# Side-chain substitutions in a nanobody directed at a phosphatase-like domain

The target, a beta-lactamase hydrolase-like protein with a phosphatase-like domain from Gammaproteobacteria, presents a chemically mixed site. Arginines and a glutamate lie among nonpolar side chains, on a surface built from loops and helices. A binder must cover the nonpolar groups while accommodating charges that are costly to remove from water.

Target sequence: MLNDHPINVPNLCSPNPDTLACGLPSEQDLKDAAQKGIKTVINLCPVEETPPSEPEAVAQLGMTYINIPIRGPQDLTRDAAKQLAEIMDDCSNHPVLIHCRSANRVGALITLKEYWHEGKSQEEALAVGRRSGLTMLEQGVIEIMRQQPA

Starting binder, a 124-residue nanobody (VHH): QVKLEESGGGLVQAGGSLRLSCAASERAVSSASMAWFRQAPGAEREFVAVITSDGGLTYYADSVKGRFTISRDNAKVTVYLQMNNLKREDTAVYFCAVDPFDSLRTRAEYLAYWGQGTQVTVSS

The two are predicted to dock like this:
């Protein structure tokens, strides 16, 4: 059950029962995620920001590891959001843990996924993003949506 | 609106030390990387140091490595720059900046929010 062990990850959010959004997990946090039944870990950090052991640690715990690197606004693209949507639309991948360093990039990409690929209005998409860690990147995401309407 | 306020600058003799502080107006800045830049008269802004939101990664310009230490206190939403063994070449206005992507980006055009700066003058 989700309540068996607190996951002590930074900036933990749960936008829905099958999704955890957070900052950078420790090796123990990854073990706790596996024990809670997480099947897929999606890392939005580029390789240079990622602990070198993370991909192998995730795999050895029996979870799928996926990397969608977001370094800056040039990586917040329709294609990156579509990739996230396709992974999350596949029920066999759930439950999912999506992380970056502070959850802010997670909230940003989830907002764009909801807006571009899930039929949400700007405000509806932002609401999902805020529940998923969106803080400092909100203004940048608003500008992206304004320039690139769904 | 993110506002950044630097403090701790001043006049110091070569070989001395100063500690700069930069306080952010918004708690959300605790989820972003923070950086120091500096600008000498007639020069472009130069990267000095950056620290990620969790303090887990830092990066320094070669010219300050070993002498300067960046740190942060997220309860106060404040970044610090401890400057030791100061040299005349360190004389500049020092600016605090925020990267909302929480990355180790070092080019000024990638930073979203900037303070007004604090003067550091190193005399010999």
């Amino acid at each position: 059950m989700l309540n068996d062990h607190p996951i002590n990850v930074p900036n933990l959010c749960s936008p829905n029962p099958d999704t955890l959004a957070c900052g950078l997990p420790s090796e123990q946090d990854l073990k706790d995620a596996a024990q809670k039944g997480i099947k897929t870990v999606i890392n939005l950090c580029p390789v240079e920001e990622t602990p070198p052991s993370e991909p192998e640690a995730v795999a050895q715990l029996g979870m799928t590891y996926i990397n969608i690197p977001i370094r800056g606004p040039q990586d917040l693209t329709r294609d990156a959001a579509k990739q996230l949507a396709e992974i999350m639309d596949d029920c066999s991948n759930h439950p999912v843990l999506i992380h970056c360093r502070s959850a802010n990039r997670v909230g940003a990409l989830i907002t764009l996924k909801e807006y571009w690929h899930e039929g949400k209005s700007q405000e509806e998409a932002l609401a999902v993003g805020r529940r998923s860690g969106l803080t400092m990147l909100e203004q940048g995401v608003i500008e992206i949506m304004r320039q690139q309407p769904a | 609106q993110v506002k950044l306020e630097e403090s701790g600058g001043g006049l110091v003799q070569a070989g001395g030390s100063l500690r700069l502080s930069c306080a952010a107006s918004e708690r959300a800045v605790s989820s972003a990387s923070m950086a120091w830049f500096r600008q000498a008269p007639g020069a472009e802004r130069e990267f000095v140091a950056v620290i990620t939101s969790d303090g887990g990664l830092t990066y320094y310009a070669d010219s300050v490595k070993g002498r300067f230490t960046i740190s942060r206190d997220n309860a106060k939403v404040t970044v610090y720059l401890q400057m030791n063994n100061l040299k005349r070449e360190d004389t500049a206005v020092y600016f605090c900046a925020v990267d909302p992507f929480d990355s180790l980006r070092t080019r000024a055009e990638y930073l979203a929010y900037w303070g007004q700066g604090t003067q550091v003058t190193v005399s010999s």

All structures and effects on binding described here are computed, not measured. Numbering is sequential along each chain and follows no antibody scheme.

In the starting model, the binder's CDR3 places F101 among target I70, G72, P73, L76, R105 and L137. CDR2 meets target R101, while CDR1 and part of CDR3 gather around target M136. Each step modifies the current lead, the best design so far, and is compared with it.

## Step 1: R to S at position 107

Replacing R with S at binder position 107, in CDR3, is predicted to improve binding. Neither side chain makes a persistent contact with the target. Elsewhere, binder V98 now rests against target M136, and the backbone of binder P100 gains a hydrogen bond to target N104. The effect appears indirect, perhaps through the way the loop settles. This variant becomes the current lead.

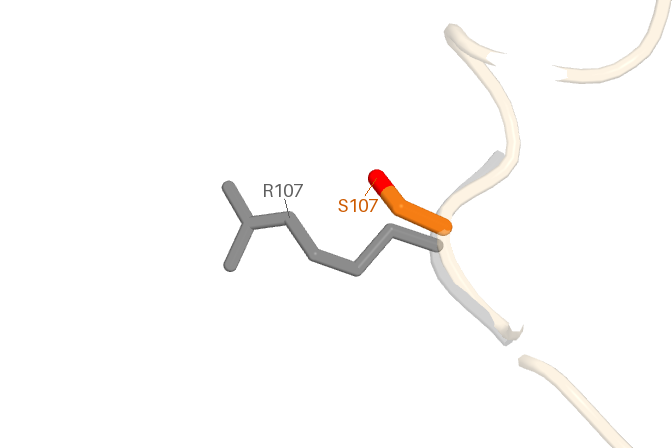
R to S at position 107, with no target residue near enough to draw; close-ups show the old side chain in gray, the new one in orange and target residues in blue. Throughout, dashed lines are the polar contacts of just the one model drawn; the text goes by what most predictions agree on, which may be fewer bonds.

## Step 2: F to Y at position 101

With Y in place of F at binder position 101, in CDR3, the prediction is essentially unchanged. Both rings lie against target I70, G72, P73, L76, R105 and L137, and both residues form a backbone hydrogen bond to target R105. Binder R105 also comes into contact with target R71. The added hydroxyl seems tolerated without clear benefit, and the lead keeps F101.

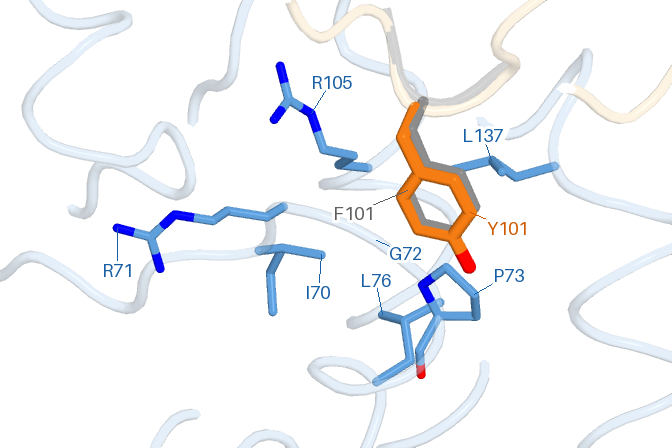
F to Y at position 101, among target I70, P73, L76, R105 and L137.

## Step 3: S to D at position 103

The substitution of S to D at binder position 103, in CDR3, underperforms severely in silico. The serine only grazes target E49 and R71, and the aspartate variant yields no reliable complex. A carboxylate might pair with R71, but repulsion from E49 plausibly outweighs this. S103 is retained.

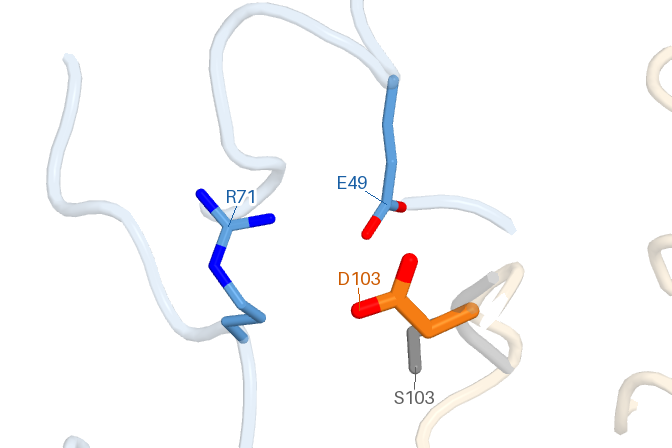
S to D at position 103, beside target E49 and R71.

## Step 4: S to D at position 53

Changing S to D at binder position 53, in CDR2, comes out behind in the prediction. The serine lies at the fringe of target R101 and S102, whereas the aspartate only brushes target N11. Binder R105 gains salt bridges to target E48 and E49, and binder V2 meets target M136. However, binder S31 loses its backbone hydrogen bond to target S102, T52 leaves target R101, and A28 leaves target M136. The pattern suggests a shifted pose that the new contacts do not compensate for, and the lead is unchanged.

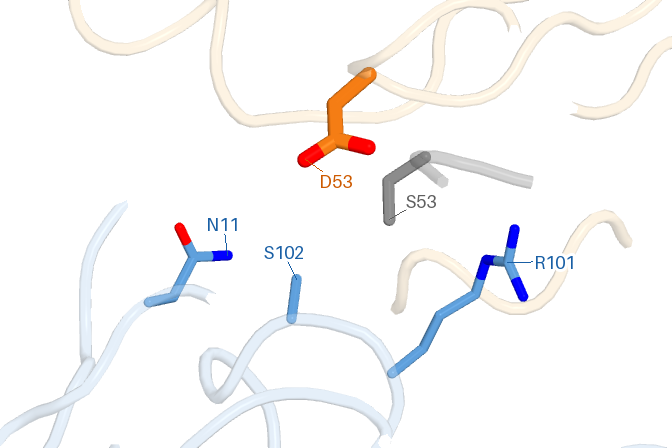
S to D at position 53, with target N11, R101 and S102.

## Step 5: D to N at position 54

The modelled interface deteriorates when D becomes N at binder position 54, in CDR2. The aspartate lies against target R101 and forms a salt bridge with it, while the similarly sized but neutral asparagine holds no lasting contact. Target R101 instead accepts binder T52 as a hydrogen-bond partner and D102 as a salt-bridge partner, and binder S103 bonds to the backbone of target R71. These alternatives apparently do not replace the original ion pair, so D54 stays.

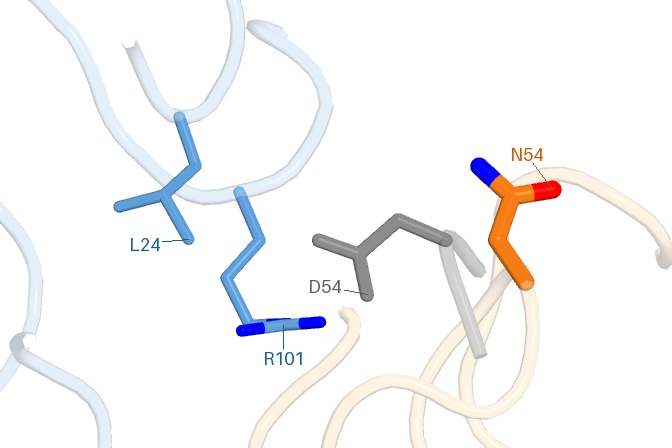
D to N at position 54, near target L24 and R101.

## Step 6: D to Q at position 54 and S to D at position 103

A binder combining D to Q at position 54 with S to D at position 103 scores far below the current lead in the prediction. No dependable binding mode emerges. The pair removes the charge facing target R101 and adds an acid near target E49. Because D103 alone has a similar effect in step 3, the contribution of Q54 cannot be judged. Neither substitution is kept.

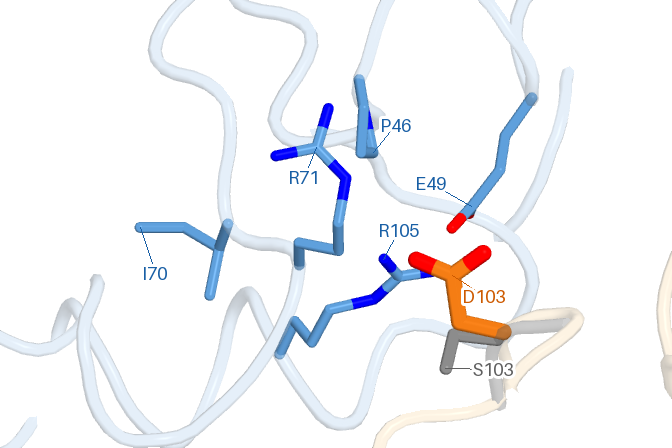
S to D at position 103 near target E49 and R71, with the variant laid onto the earlier design's pose.

## Step 7: P to M at position 100

Substituting M for P at binder position 100, in CDR3, is predicted to impair binding strongly. Methionine still contacts target M136 and L137, but the backbone hydrogen bond to target N104 disappears. Binder V98 also leaves target M136, and D54 loses its close packing with target R101, although T52 gains a hydrogen bond there. Nonpolar character alone is evidently insufficient: the compact, rigid proline may hold the loop in a shape that a long, flexible side chain does not. P100 remains.

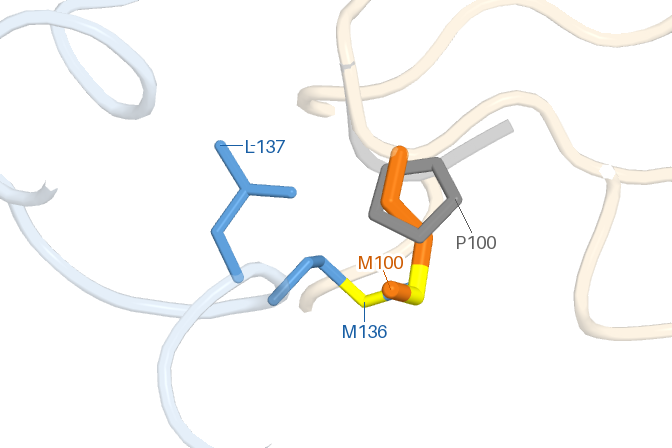
P to M at position 100, against target M136 and L137.

## Step 8: F to Q at position 101

The variant with F to Q at binder position 101 falls far behind in the prediction. Phenylalanine covers the largely nonpolar pocket around target I70, P73, L76 and L137, whereas with glutamine the complex cannot be modelled with confidence. A flexible polar amide is probably a poor substitute for a broad ring here. The lead keeps F101.

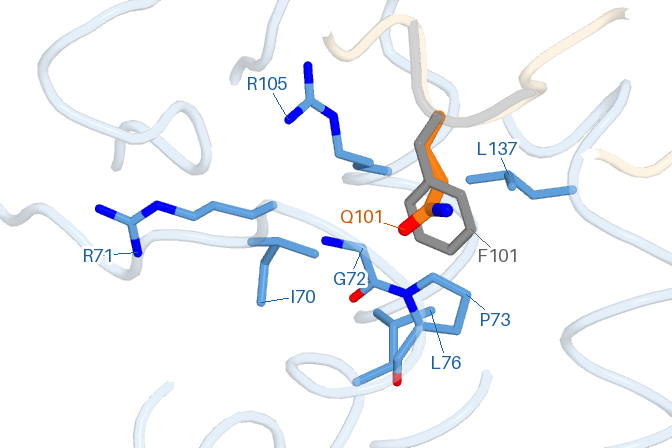
F to Q at position 101, with target I70, P73, L76, R105 and L137.

## Step 9: D to E at position 54 and P to V at position 100

Together, D to E at binder position 54 and P to V at position 100 underperform in silico. Valine preserves proline's contacts with target M136 and L137 and its backbone hydrogen bond to target N104. The longer glutamate keeps the negative charge but loses the salt bridge, only skimming target R101. Binder T52 and D102 form polar contacts with that arginine, while L57 withdraws from it and V98 leaves target M136. The loss cannot be assigned to either substitution alone, and both are discarded.

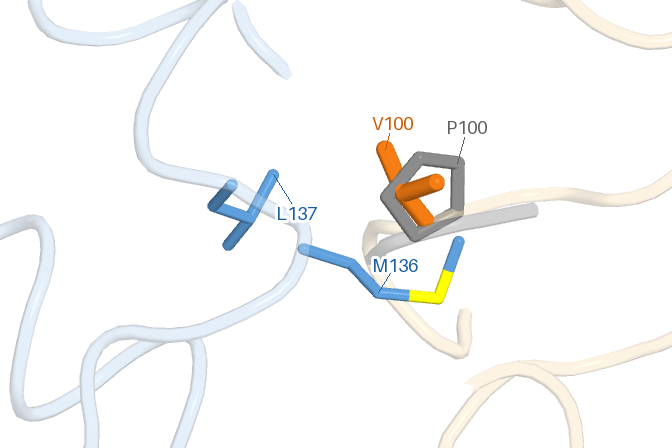
P to V at position 100, against target M136 and L137.

## Step 10: D to W at position 102

The modelled interface deteriorates sharply with D to W at binder position 102, in CDR3. The aspartate sits against target R101 and makes a backbone hydrogen bond to target R105, but the tryptophan variant has no credible placement on the target. Its large indole may not fit, and the substitution also removes a negative charge from an arginine-rich area. D102 is retained.

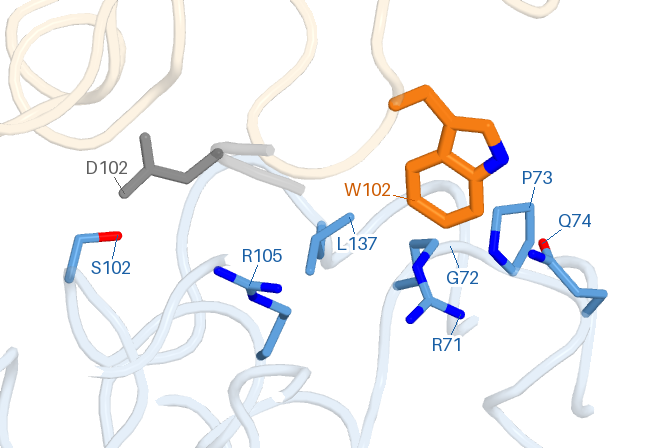
D to W at position 102 near target R71, P73, S102 and R105, with the variant laid onto the earlier design's pose.

## Step 11: S to Q at position 103

Changing S to Q at binder position 103 outperforms the current lead in silico. Where serine makes only marginal contact, glutamine hydrogen-bonds to target E49 and lies against target R71. A longer, neutral amide can plausibly reach both oppositely charged neighbors without repelling either. Binder S31 also gains contact with target N104 and a hydrogen bond to target T135, and V2 meets target M136, although binder D102 loses its backbone hydrogen bond to target R105. Q103 joins S107 in the lead.

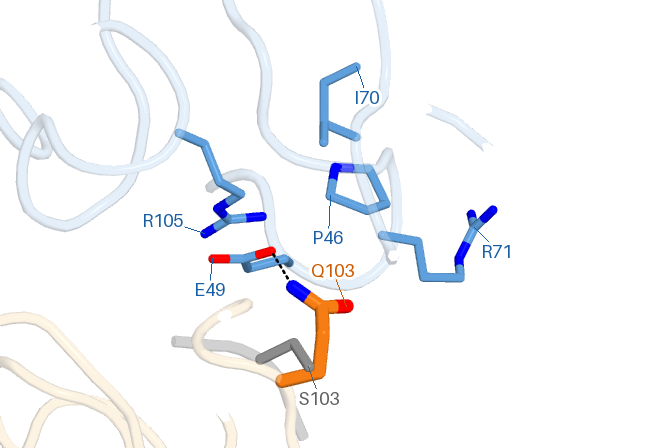
S to Q at position 103, with target P46, E49, I70, R71 and R105.

## Step 12: F to V at position 101

With F to V at binder position 101, predicted binding is greatly impaired. In the lead, the ring contacts target R71 as well as its earlier partners, and the valine variant gives no trustworthy pose. Valine is nonpolar but probably too short to span the pocket. F101 stays.

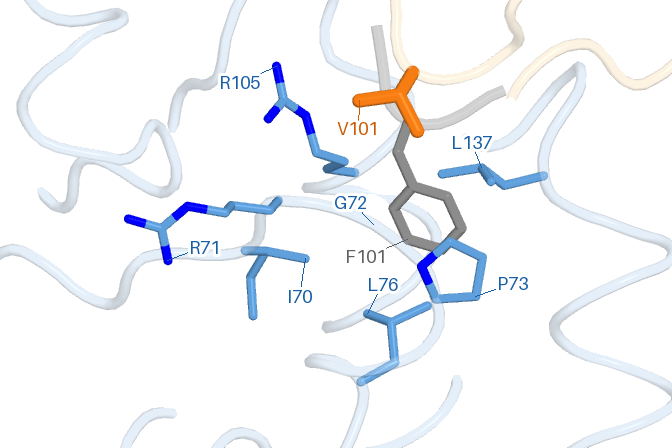
F to V at position 101, among target I70, R71, P73, L76, R105 and L137.

## Step 13: F to Y at position 101 and Y to D at position 110

The modelled interface improves when F to Y at binder position 101 is paired with Y to D at position 110, also in CDR3. Y101 reproduces the contacts of phenylalanine, including the backbone hydrogen bond to target R105, and neither residue at position 110 engages the target consistently. The contacts therefore do not explain the gain. Y101 alone is neutral in step 2, but that background lacks Q103 and D110 is not tested alone, so the credit belongs to the pair. Both enter the lead.

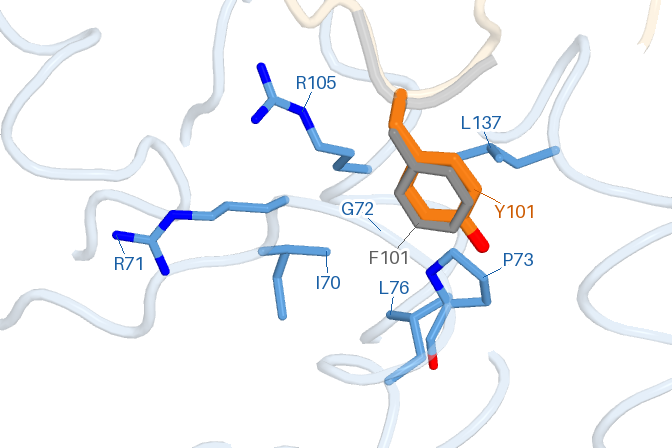
F to Y at position 101, surrounded by target I70, R71, P73, L76, R105 and L137.

## Step 14: Y to L at position 101

Replacing Y with L at binder position 101 underperforms by a wide margin in silico. The tyrosine's contacts, from target I70 to L137, give way to a complex too uncertain to interpret. Leucine is larger than valine but has no flat face, which suggests that the pocket needs the breadth of a ring as well as hydrophobicity. Y101 is retained.

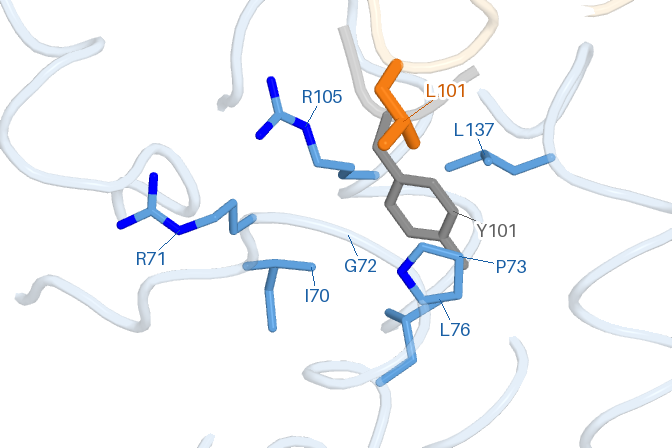
Y to L at position 101, with target I70, P73, L76, R105 and L137.

## Step 15: Q to K at position 103

The substitution of Q to K at binder position 103 comes out far behind in the prediction. Glutamine engages both target E49 and R71, while the lysine variant has no well-defined pose. Lysine could complement E49, but it brings a positive charge close to target R71 and R105. Taken with the aspartate result, this suggests that the position tolerates neither charge well. Q103 remains.

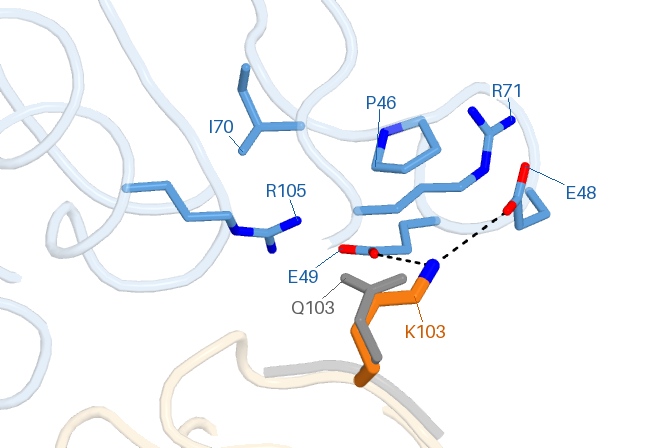
Q to K at position 103, near target E48, E49, R71 and R105.

## Step 16: Y to I at position 101

A binder with Y to I at position 101 scores far below the current lead in silico. No reliable arrangement replaces the tyrosine's extensive packing. Like valine, isoleucine branches next to the backbone, and like all the aliphatic residues tried here it probably cannot cover the surface that a ring does. The lead keeps Y101.

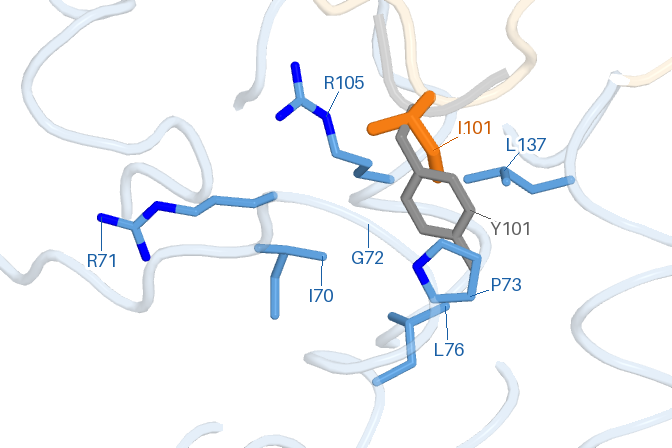
Y to I at position 101, among target I70, P73, L76, R105 and L137.

## Step 17: D to N at position 54

In the current background, D to N at binder position 54 is predicted to impair binding severely. Asparagine stays against target R101 but cannot form the salt bridge. Binder D102 pairs with that arginine and is no longer close to the like charge of target E49, yet binder L57 loses contact with target R101 and S31 with target N104. As in step 5, an ion pair from D102 does not appear to replace the one from D54, which is retained.

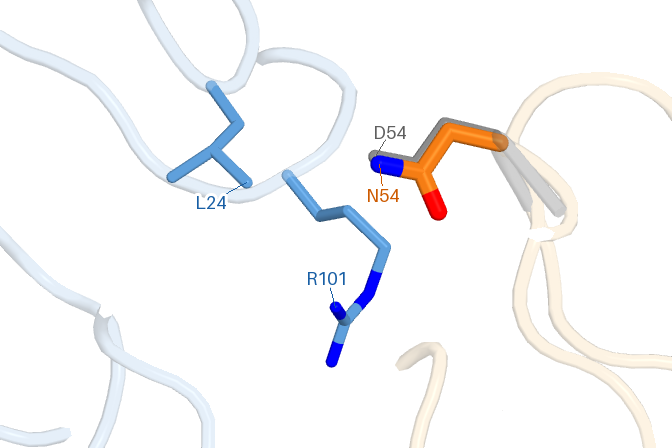
D to N at position 54, beside target L24 and R101.

## The resulting design and what the target favors

The best design is the lead from step 13, carrying F to Y at position 101, S to Q at 103, R to S at 107 and Y to D at 110. It far outperforms the starting nanobody in silico, and its interface is modelled with confidence.

Final sequence: QVKLEESGGGLVQAGGSLRLSCAASERAVSSASMAWFRQAPGAEREFVAVITSDGGLTYYADSVKGRFTISRDNAKVTVYLQMNNLKREDTAVYFCAVDPYDQLRTSAEDLAYWGQGTQVTVSS

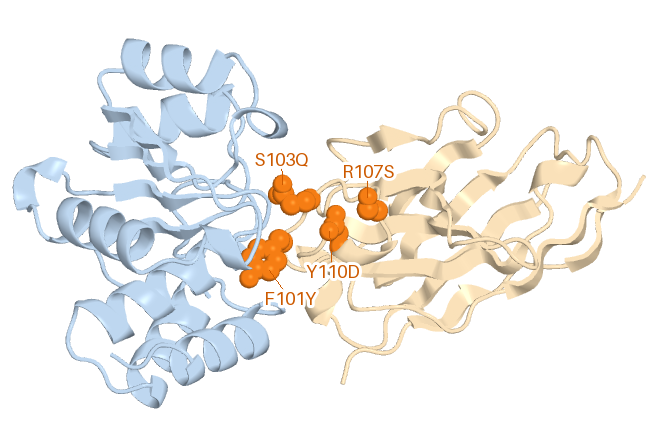
The whole final complex, with the target in pale blue, the binder in pale orange and the side chains that differ from the start as orange spheres.

The predictions favor an aromatic residue, F or Y, at binder position 101, covering the pocket formed by target I70, R71, G72, P73, L76, R105 and L137. At position 103 they favor a neutral side chain between target E49 and R71, with glutamine ahead of serine. Target R101 is best served by the short acidic side chain of binder D54, flanked by T52, L57 and D102.

Proline is preferred at binder position 100, where it contacts target M136 and L137 and its backbone bonds to target N104. Binder V2, A28, V29, V98 and Y113 complete a nonpolar surround for target M136, and S31 adds hydrogen bonds to target S102 and T135, although these positions are not varied. Residues without direct contact can also matter, as S107 shows; D110 is supported only together with Y101.

The predictions argue against aliphatic residues or glutamine at binder position 101, either charge at 103, loss of the charge at 54, methionine at 100, tryptophan at 102 and aspartate at 53.